Client: Which surface of the target does this nanobody cover?

Consultant: A patch of strands and loops on a TfoX N-terminal domain-containing protein from Microbacteriaceae, where methionines and aromatic side chains lie among lysines and arginines. All structures and binding effects here are predicted, not measured.

Client: Here is the target: MAKPHPDRERALERLTEVAAVLERPDVTMRRMFGSEGLAVRGKLFAFASTAGDLVVKLPEQRIGELGLDPMVMRGRPMREWAVVPYDAGEERWRTIAGEAYAFVDSISP

And the starting nanobody: QLQLVESGGGLVQAGGSMRLSCAASRNIANDLMGWHRQAPGKQRELVAKIFGSGTDYADSVKGRFTISRDNTKNTVYLQMNSLKVEDTAVYYCAALDFSSGLEYWGQGTQVTVSS

Backbone model:
């Protein structure tokens, strides 16, 4: 990994604050691949991207309804991963991360 | 489930080269794959990652290590050149499955670089 990216650092700070407000006892912070994210029962539902945005797991239809862009990897949109810009603000991150928590919690056994 | 098995570690002289392999039990074309390492008394750190053709490296190994993969063999490689004593660590293969959000780890392989 290159030197820590300032945009990722500020996104991680915000994600940490979002996690604290979420107040879910079954949510853990995970570190993997140089990024930090939130997991419910070991399943990742949100993380801070290198670009400094929030990336969340949501149903494809809900991503469209929220007006979010899908996460794109190698030119391919990921059906159930969406990008929430940093400039969307902490309140929007909190609301959408809460929806992502609920979605990922619901699709487990 | 995904099983990851590392191989290729061992003893090597400083300045030498070594190639690690990570065999996966299924197709990994759509997984984020990577190598982490943990030296004695230190936290585990990311060394290199690959998704598709996109790669990224820790500053301490950039220019010396190359991550690659062969999707026909479900295998990820770490080519390590110009090895230094400070590269001594247990090296772990890891995967993130975006469809489930689950992470997987191999057992680790020891790399020891002697002066």
């Amino acid at each position: 990994m290159a030197k820590p990216h300032p945009d990722r650092e500020r996104a991680l700070e915000r994600l940490t604050e979002v996690a604290a407000v979420l107040e879910r006892p079954d949510v853990t912070m995970r570190r993997m691949f140089g990024s930090e994210g939130l997991a419910v029962r070991g399943k990742l539902f949100a993380f801070a991207s290198t670009a400094g945005d929030l990336v969340v797991k949501l149903p494809e239809q809900r991503i469209g309804e929220l007006g979010l862009d899908p996460m794109v990897m190698r030119g391919r949109p990921m059906r159930e991963w969406a990008v929430v810009p940093y400039d969307a603000g902490e309140e929007r991150w909190r609301t959408i991360a809460g929806e992502a928590y609920a979605f990922v919690d619901s699709i487990s056994p | 489930q995904l099983q990851l098995v590392e191989s290729g570690g061992g003893l090597v002289q400083a300045g030498g080269s070594m190639r690690l392999s990570c065999a996966a039990s299924r197709n990994i074309a759509n997984d984020l794959m990577g190598w982490h390492r943990q030296a004695p008394g230190k936290q585990r750190e990311l060394v290199a990652k690959i998704f598709g053709s996109g790669t990224d490296y820790a500053d301490s190994v950039k220019g010396r290590f190359t991550i690659s993969r062969d999707n026909t063999k479900n295998t990820v490689y770490l080519q390590m050149n110009s090895l230094k004593v400070e590269d001594t660590a247990v090296y772990y293969c890891a995967a993130l499955d975006f469809s489930s959000g689950l992470e997987y780890w191999g057992q680790g392989t020891q790399v020891t670089v002697s002066s």

Numbering runs sequentially along each chain, with no antibody scheme. What does tyrosine in place of the binder's Asn30 do?

Consultant: In CDR1, Asn30 hydrogen-bonds to target Arg76. Predicted binding is greatly reduced, so the starting design remains the incumbent, our best so far. The variant cannot be placed reliably on the target; perhaps the ring is too bulky.

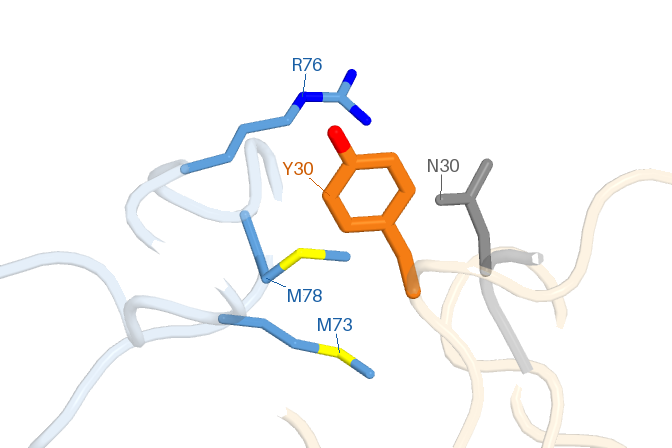
Tyrosine (orange) in place of Asn30 (gray), with target Met73, Arg76 and Met78 (blue). Throughout, dashed lines are the polar contacts of just the one model drawn; a bond that most other predictions lack is treated as absent in the text.

Client: And glutamate in place of Leu102?

Consultant: This CDR3 leucine rests against target Gly42 and Lys43. The variant outperforms in silico and becomes the incumbent. Glutamate still lies against Lys43 and adds a salt bridge, which probably suits the lysine better than hydrocarbon alone.

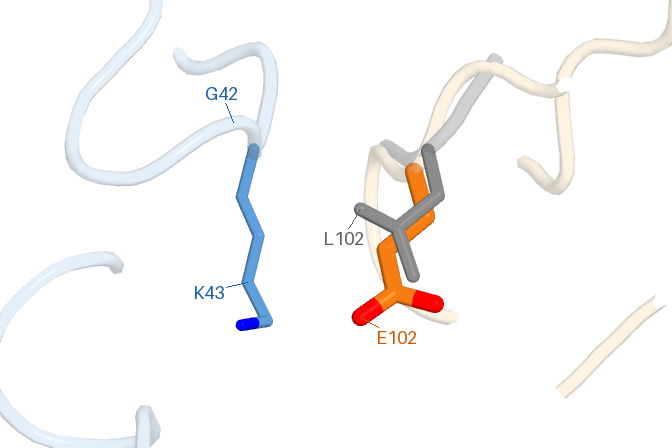
Glutamate in place of Leu102, with target Gly42 and Lys43.

Client: What about alanine in place of Gly101?

Consultant: Gly101, in CDR3, shares a backbone hydrogen bond with target Leu44. Predicted binding is improved, and the substitution is kept. Alanine preserves that bond and touches target Lys43, Leu44, Lys57 and Trp81, suggesting that its methyl fills a small hollow.

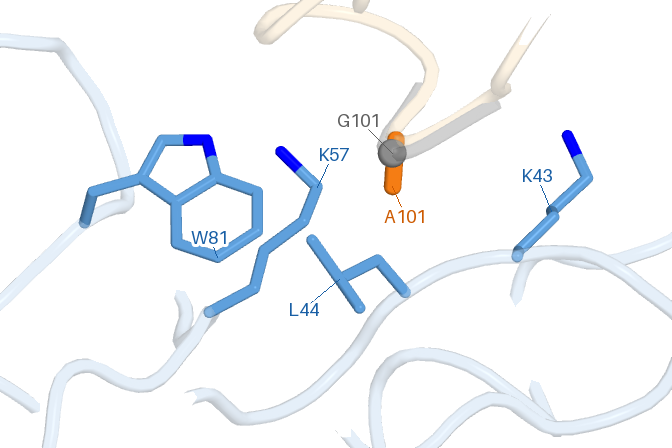
Alanine in place of Gly101, with target Lys43, Leu44, Lys57 and Trp81.

Client: Aspartate in place of Gly54?

Consultant: This CDR2 glycine only grazes target Arg74. The variant underperforms in silico and is dropped. Aspartate gains packing and a salt bridge with Arg74, so the contacts don't explain the loss. The loop may need glycine's backbone freedom.

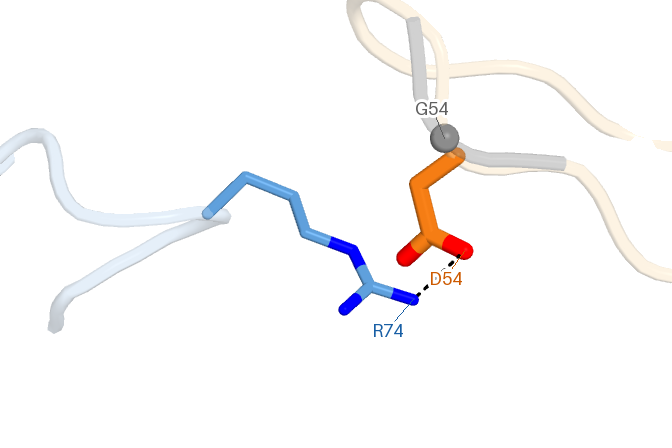
Aspartate in place of Gly54, with target Arg74.

Client: How does alanine in place of Gly34 fare?

Consultant: Gly34, in CDR1, scarcely reaches target Phe33. Predicted binding is reduced, so glycine stays. Alanine meets the ring, but binder Lys49 trades its packing there for a hydrogen bond to the backbone, and binder Trp105 leaves target Met32. The methyl may crowd the pocket holding Phe33.

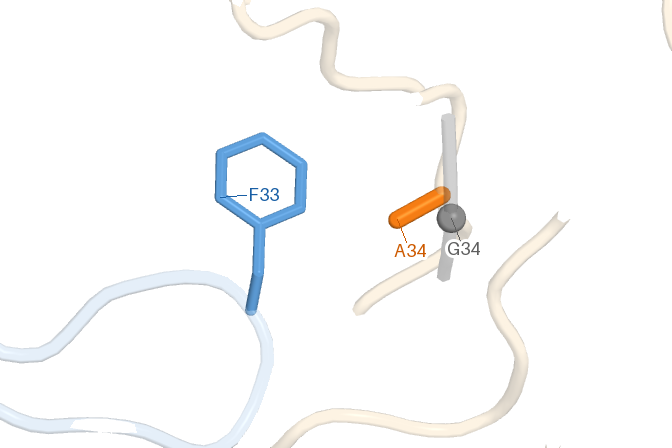
Alanine in place of binder Gly34, with target Phe33.

Client: What about valine in place of Ile28, aspartate in place of Glu102 and methionine in place of Glu103?

Consultant: Ile28, in CDR1, has no lasting contact. In CDR3, Glu102 pairs with target Lys43, while Glu103 pairs with target Arg30 and touches Met32. This variant outperforms the incumbent in silico, and all three substitutions carry forward. Val28 stays uninvolved, Asp102 keeps the salt bridge, and Met103 lies against target Arg30, Met32 and Leu44. Binder Ser100 gains a backbone hydrogen bond to Lys43, though Ala101 loses target Trp81. Broader nonpolar packing may outweigh the lost Arg30 bridge, but no substitution can be credited alone.

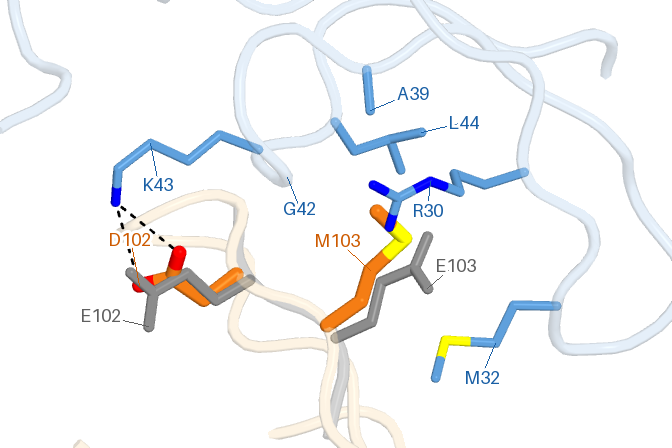
Methionine in place of Glu103 and aspartate in place of Glu102, with target Arg30, Met32, Lys43 and Leu44.

Client: Threonine in place of Phe98?

Consultant: This CDR3 ring contacts target Met71, Met73, Met78 and Trp81, and the residue makes backbone hydrogen bonds to Lys57 and Trp81. Predicted binding is essentially unchanged, and the incumbent stands. Threonine keeps both bonds but packs only against Met78, while binder Leu32 and Lys49 pick up Met73. The backbone bonds may matter more than the ring, or neighbours may compensate.

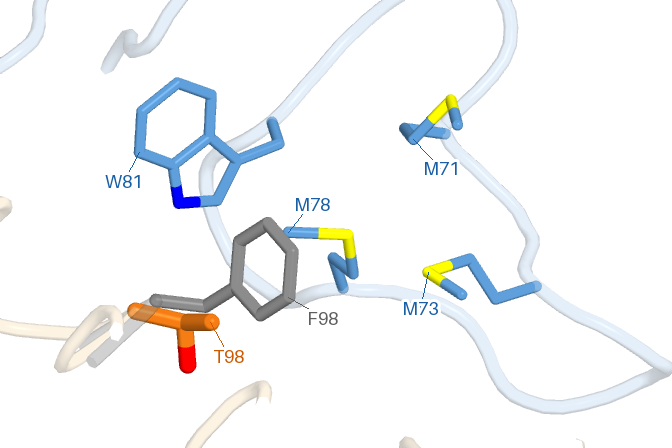
Threonine in place of Phe98, with target Met71, Met73, Met78 and Trp81.

Client: Serine in place of Asn30, aspartate in place of Ala94 and lysine in place of Tyr104?

Consultant: Asn30 bonds to target Arg76; in CDR3, Ala94 touches target Phe33 and Tyr104 brushes target Met32. The variant underperforms badly in silico. Ser30 and Lys104 hold no steady contacts, and CDR2 loses contacts with target Arg74 and Arg76. Asp94 sits against Phe33, where burying a charge could be costly, though its share is uncertain.

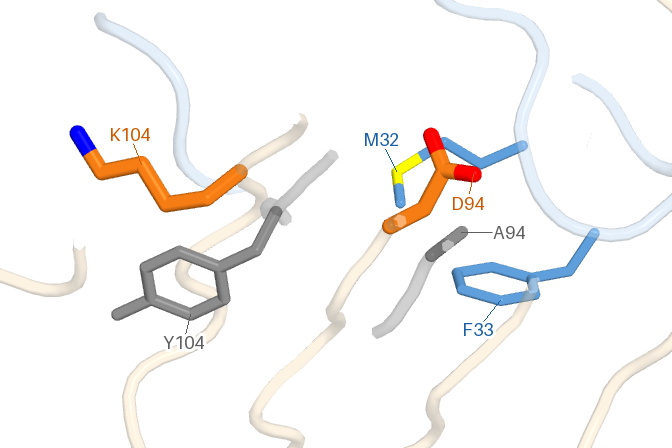
Aspartate in place of Ala94 and lysine in place of Tyr104, with target Met32 and Phe33.

Client: And glutamate in place of Ala101?

Consultant: Alanine nestles among target Lys43, Leu44 and Lys57. Predicted binding is sharply reduced. Glutamate keeps those contacts, reaches target Val104 and forms a salt bridge with Lys57. Presumably that cannot repay squeezing a long, charged group into a space suited to a methyl.

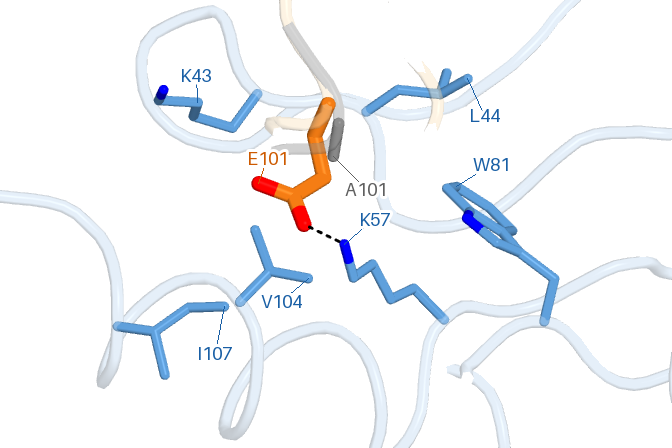
Glutamate in place of Ala101, with target Lys43, Leu44, Lys57 and Val104.

Client: Tyrosine in place of Leu32?

Consultant: This CDR1 leucine lies against target Phe33. In silico, the variant underperforms. Tyrosine retains that contact and adds target Met73, so the contacts offer no clear cause; the larger, stiffer side chain may fit less well.

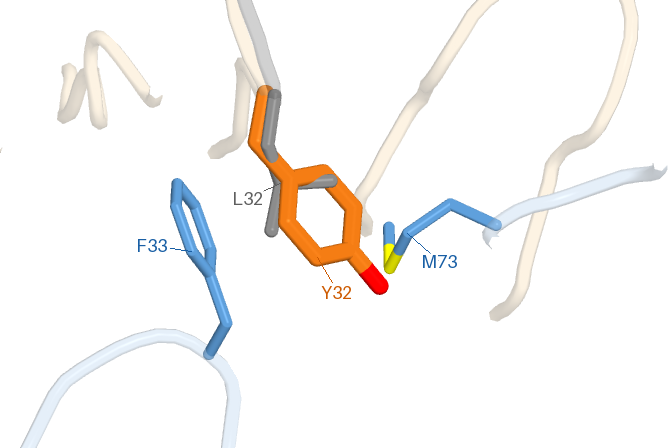
Tyrosine in place of Leu32, with target Phe33 and Met73.

Client: Isoleucine in place of both Lys49 and Leu96, with tyrosine in place of Ser100?

Consultant: Lys49 in CDR2 and Leu96 in CDR3 flank target Phe33. Leu96 also touches target Leu44, and Ser100 has its backbone bond to target Lys43. Predicted binding is greatly reduced. Both isoleucines touch Phe33 and Tyr100 keeps the bond, but Ile96 exchanges Leu44 for target Met32. In the binder's framework, His36 loses its hydrogen bond to Phe33 and Trp105 loses Met32. The pocket may be distorted, with no single substitution clearly responsible.

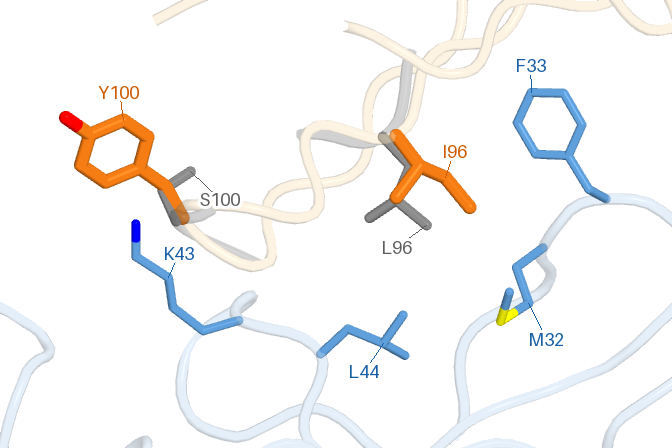
Isoleucine in place of Leu96 and tyrosine in place of Ser100, with target Met32, Phe33, Lys43 and Leu44.

Client: What does serine in place of Met33 do?

Consultant: This CDR1 methionine hardly meets target Phe33. Predicted binding is about unchanged, so methionine stays. Serine is just as peripheral, which probably explains the indifference.

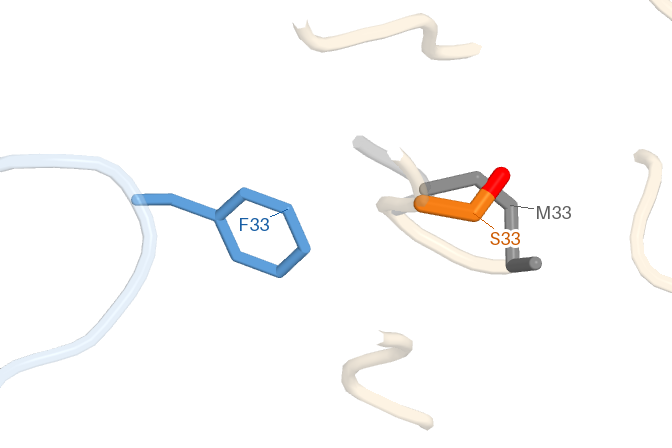
Serine in place of binder Met33, with target Phe33.

Client: Isoleucine in place of Phe98, tryptophan in place of Ser99 and glutamine in place of Asp102?

Consultant: Within CDR3, Phe98 covers the target's methionine cluster, Ser99 makes a backbone bond to target Lys57, and Asp102 pairs with target Lys43. The combination underperforms in silico. Ile98 keeps only its backbone bond to target Trp81, Trp99 adds target Arg79, and Gln102 swaps the salt bridge for a hydrogen bond to target Gly42. Binder Asn30 also releases target Arg76. Any of these losses could contribute.

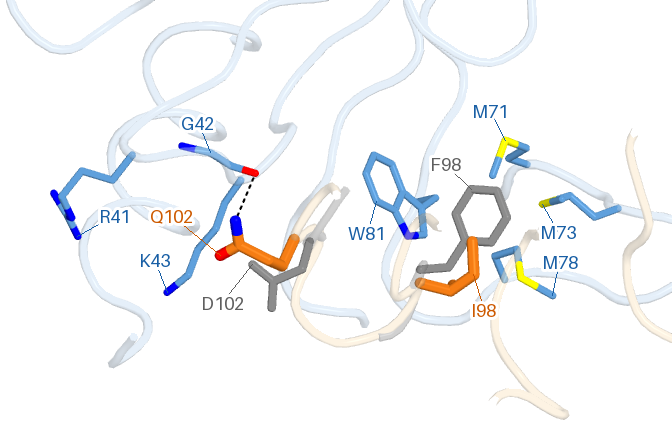
Isoleucine in place of Phe98 and glutamine in place of Asp102, with target Gly42, Lys43, Met78 and Trp81.

Client: Tyrosine in place of both Gly54 and Phe98, with tryptophan in place of Met103?

Consultant: Gly54 skims target Arg74, Phe98 meets the methionine cluster, and Met103 spans target Arg30, Met32 and Leu44. The variant underperforms by a wide margin in silico. No dependable arrangement of the complex emerges, so crowding by three larger side chains is only a guess.

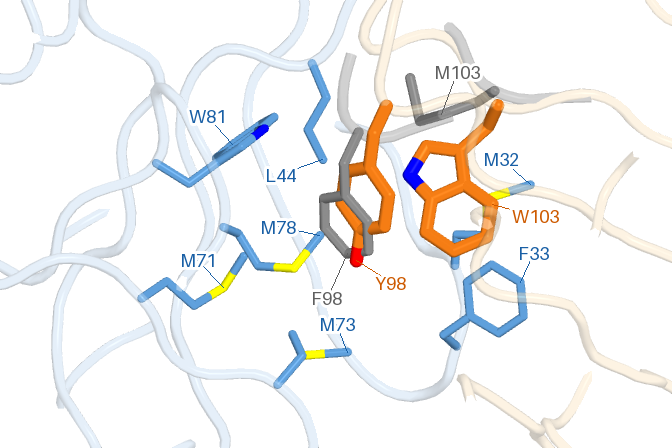
Tyrosine in place of Phe98 and tryptophan in place of Met103, overlaid on the incumbent's pose, with target Met32, Leu44, Met78 and Trp81.

Client: Aspartate in place of Asn30, valine in place of Met33 and glutamate in place of Asp102?

Consultant: Asn30 bonds to target Arg76, Met33 grazes target Phe33, and Asp102 pairs with target Lys43. Predicted binding is reduced. Yet Asp30 forms a salt bridge with Arg76, Val33 remains marginal, and Glu102 keeps its bridge. The contacts leave this result unexplained.

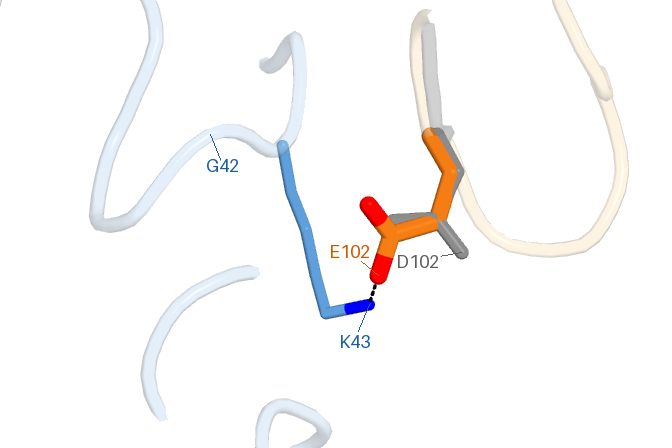
Glutamate in place of Asp102, with target Gly42 and Lys43.

Client: Tyrosine in place of both Met33 and Thr55, with valine in place of Met103?

Consultant: Met33 brushes target Phe33, Thr55 in CDR2 makes a backbone bond to target Arg74, and Met103 covers target Arg30, Met32 and Leu44. This variant underperforms in silico. Tyr33 stays peripheral, Tyr55 loses the bond, Val103 reaches only Met32, and binder Asn30 loses target Arg76. Valine's shorter reach and the missing bonds are plausible causes.

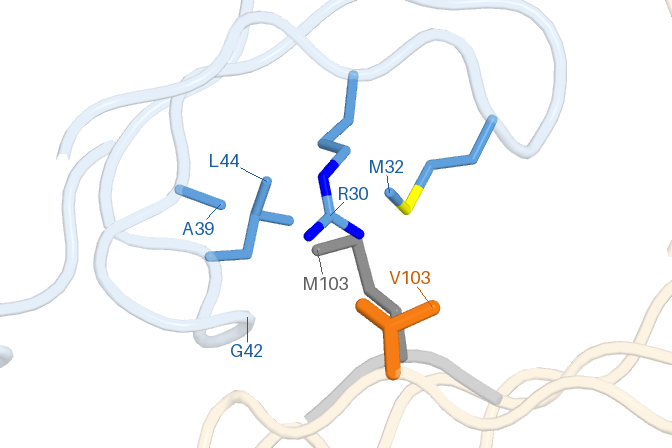
Valine in place of Met103, with target Arg30, Met32 and Leu44.

Client: Which design comes out best?

Consultant: The incumbent carrying Val28, Ala101, Asp102 and Met103. It far outperforms the start in silico, with a confidently modelled interface.

Its sequence is: QLQLVESGGGLVQAGGSMRLSCAASRNVANDLMGWHRQAPGKQRELVAKIFGSGTDYADSVKGRFTISRDNTKNTVYLQMNSLKVEDTAVYYCAALDFSSADMYWGQGTQVTVSS

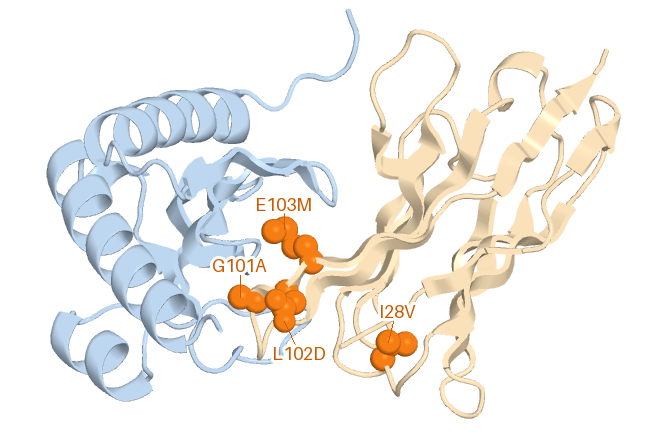
The final complex, with the target pale blue, the binder pale orange and side chains differing from the start as orange spheres.

Client: So what does this target want from a binder?

Consultant: The predictions favor a snug pocket around target Phe33, lined by binder Leu32, His36, Leu46, Lys49, Ala94 and Leu96, with Gly34 leaving room. They favor backbone hydrogen bonds along CDR3 positions 98 to 101, a small alanine at 101, and an acid at 102 facing target Lys43. A long, flexible methionine at 103 also seems suitable, although it never appears as a lone substitution. Position 98 accepts threonine as well as phenylalanine.

They favor keeping binder Asn30 and Gly54, and disfavor tyrosine at 30 or 32, alanine at 34 and glutamate at 101. Even on this surface rich in basic residues, an added salt bridge does not guarantee improved predicted binding.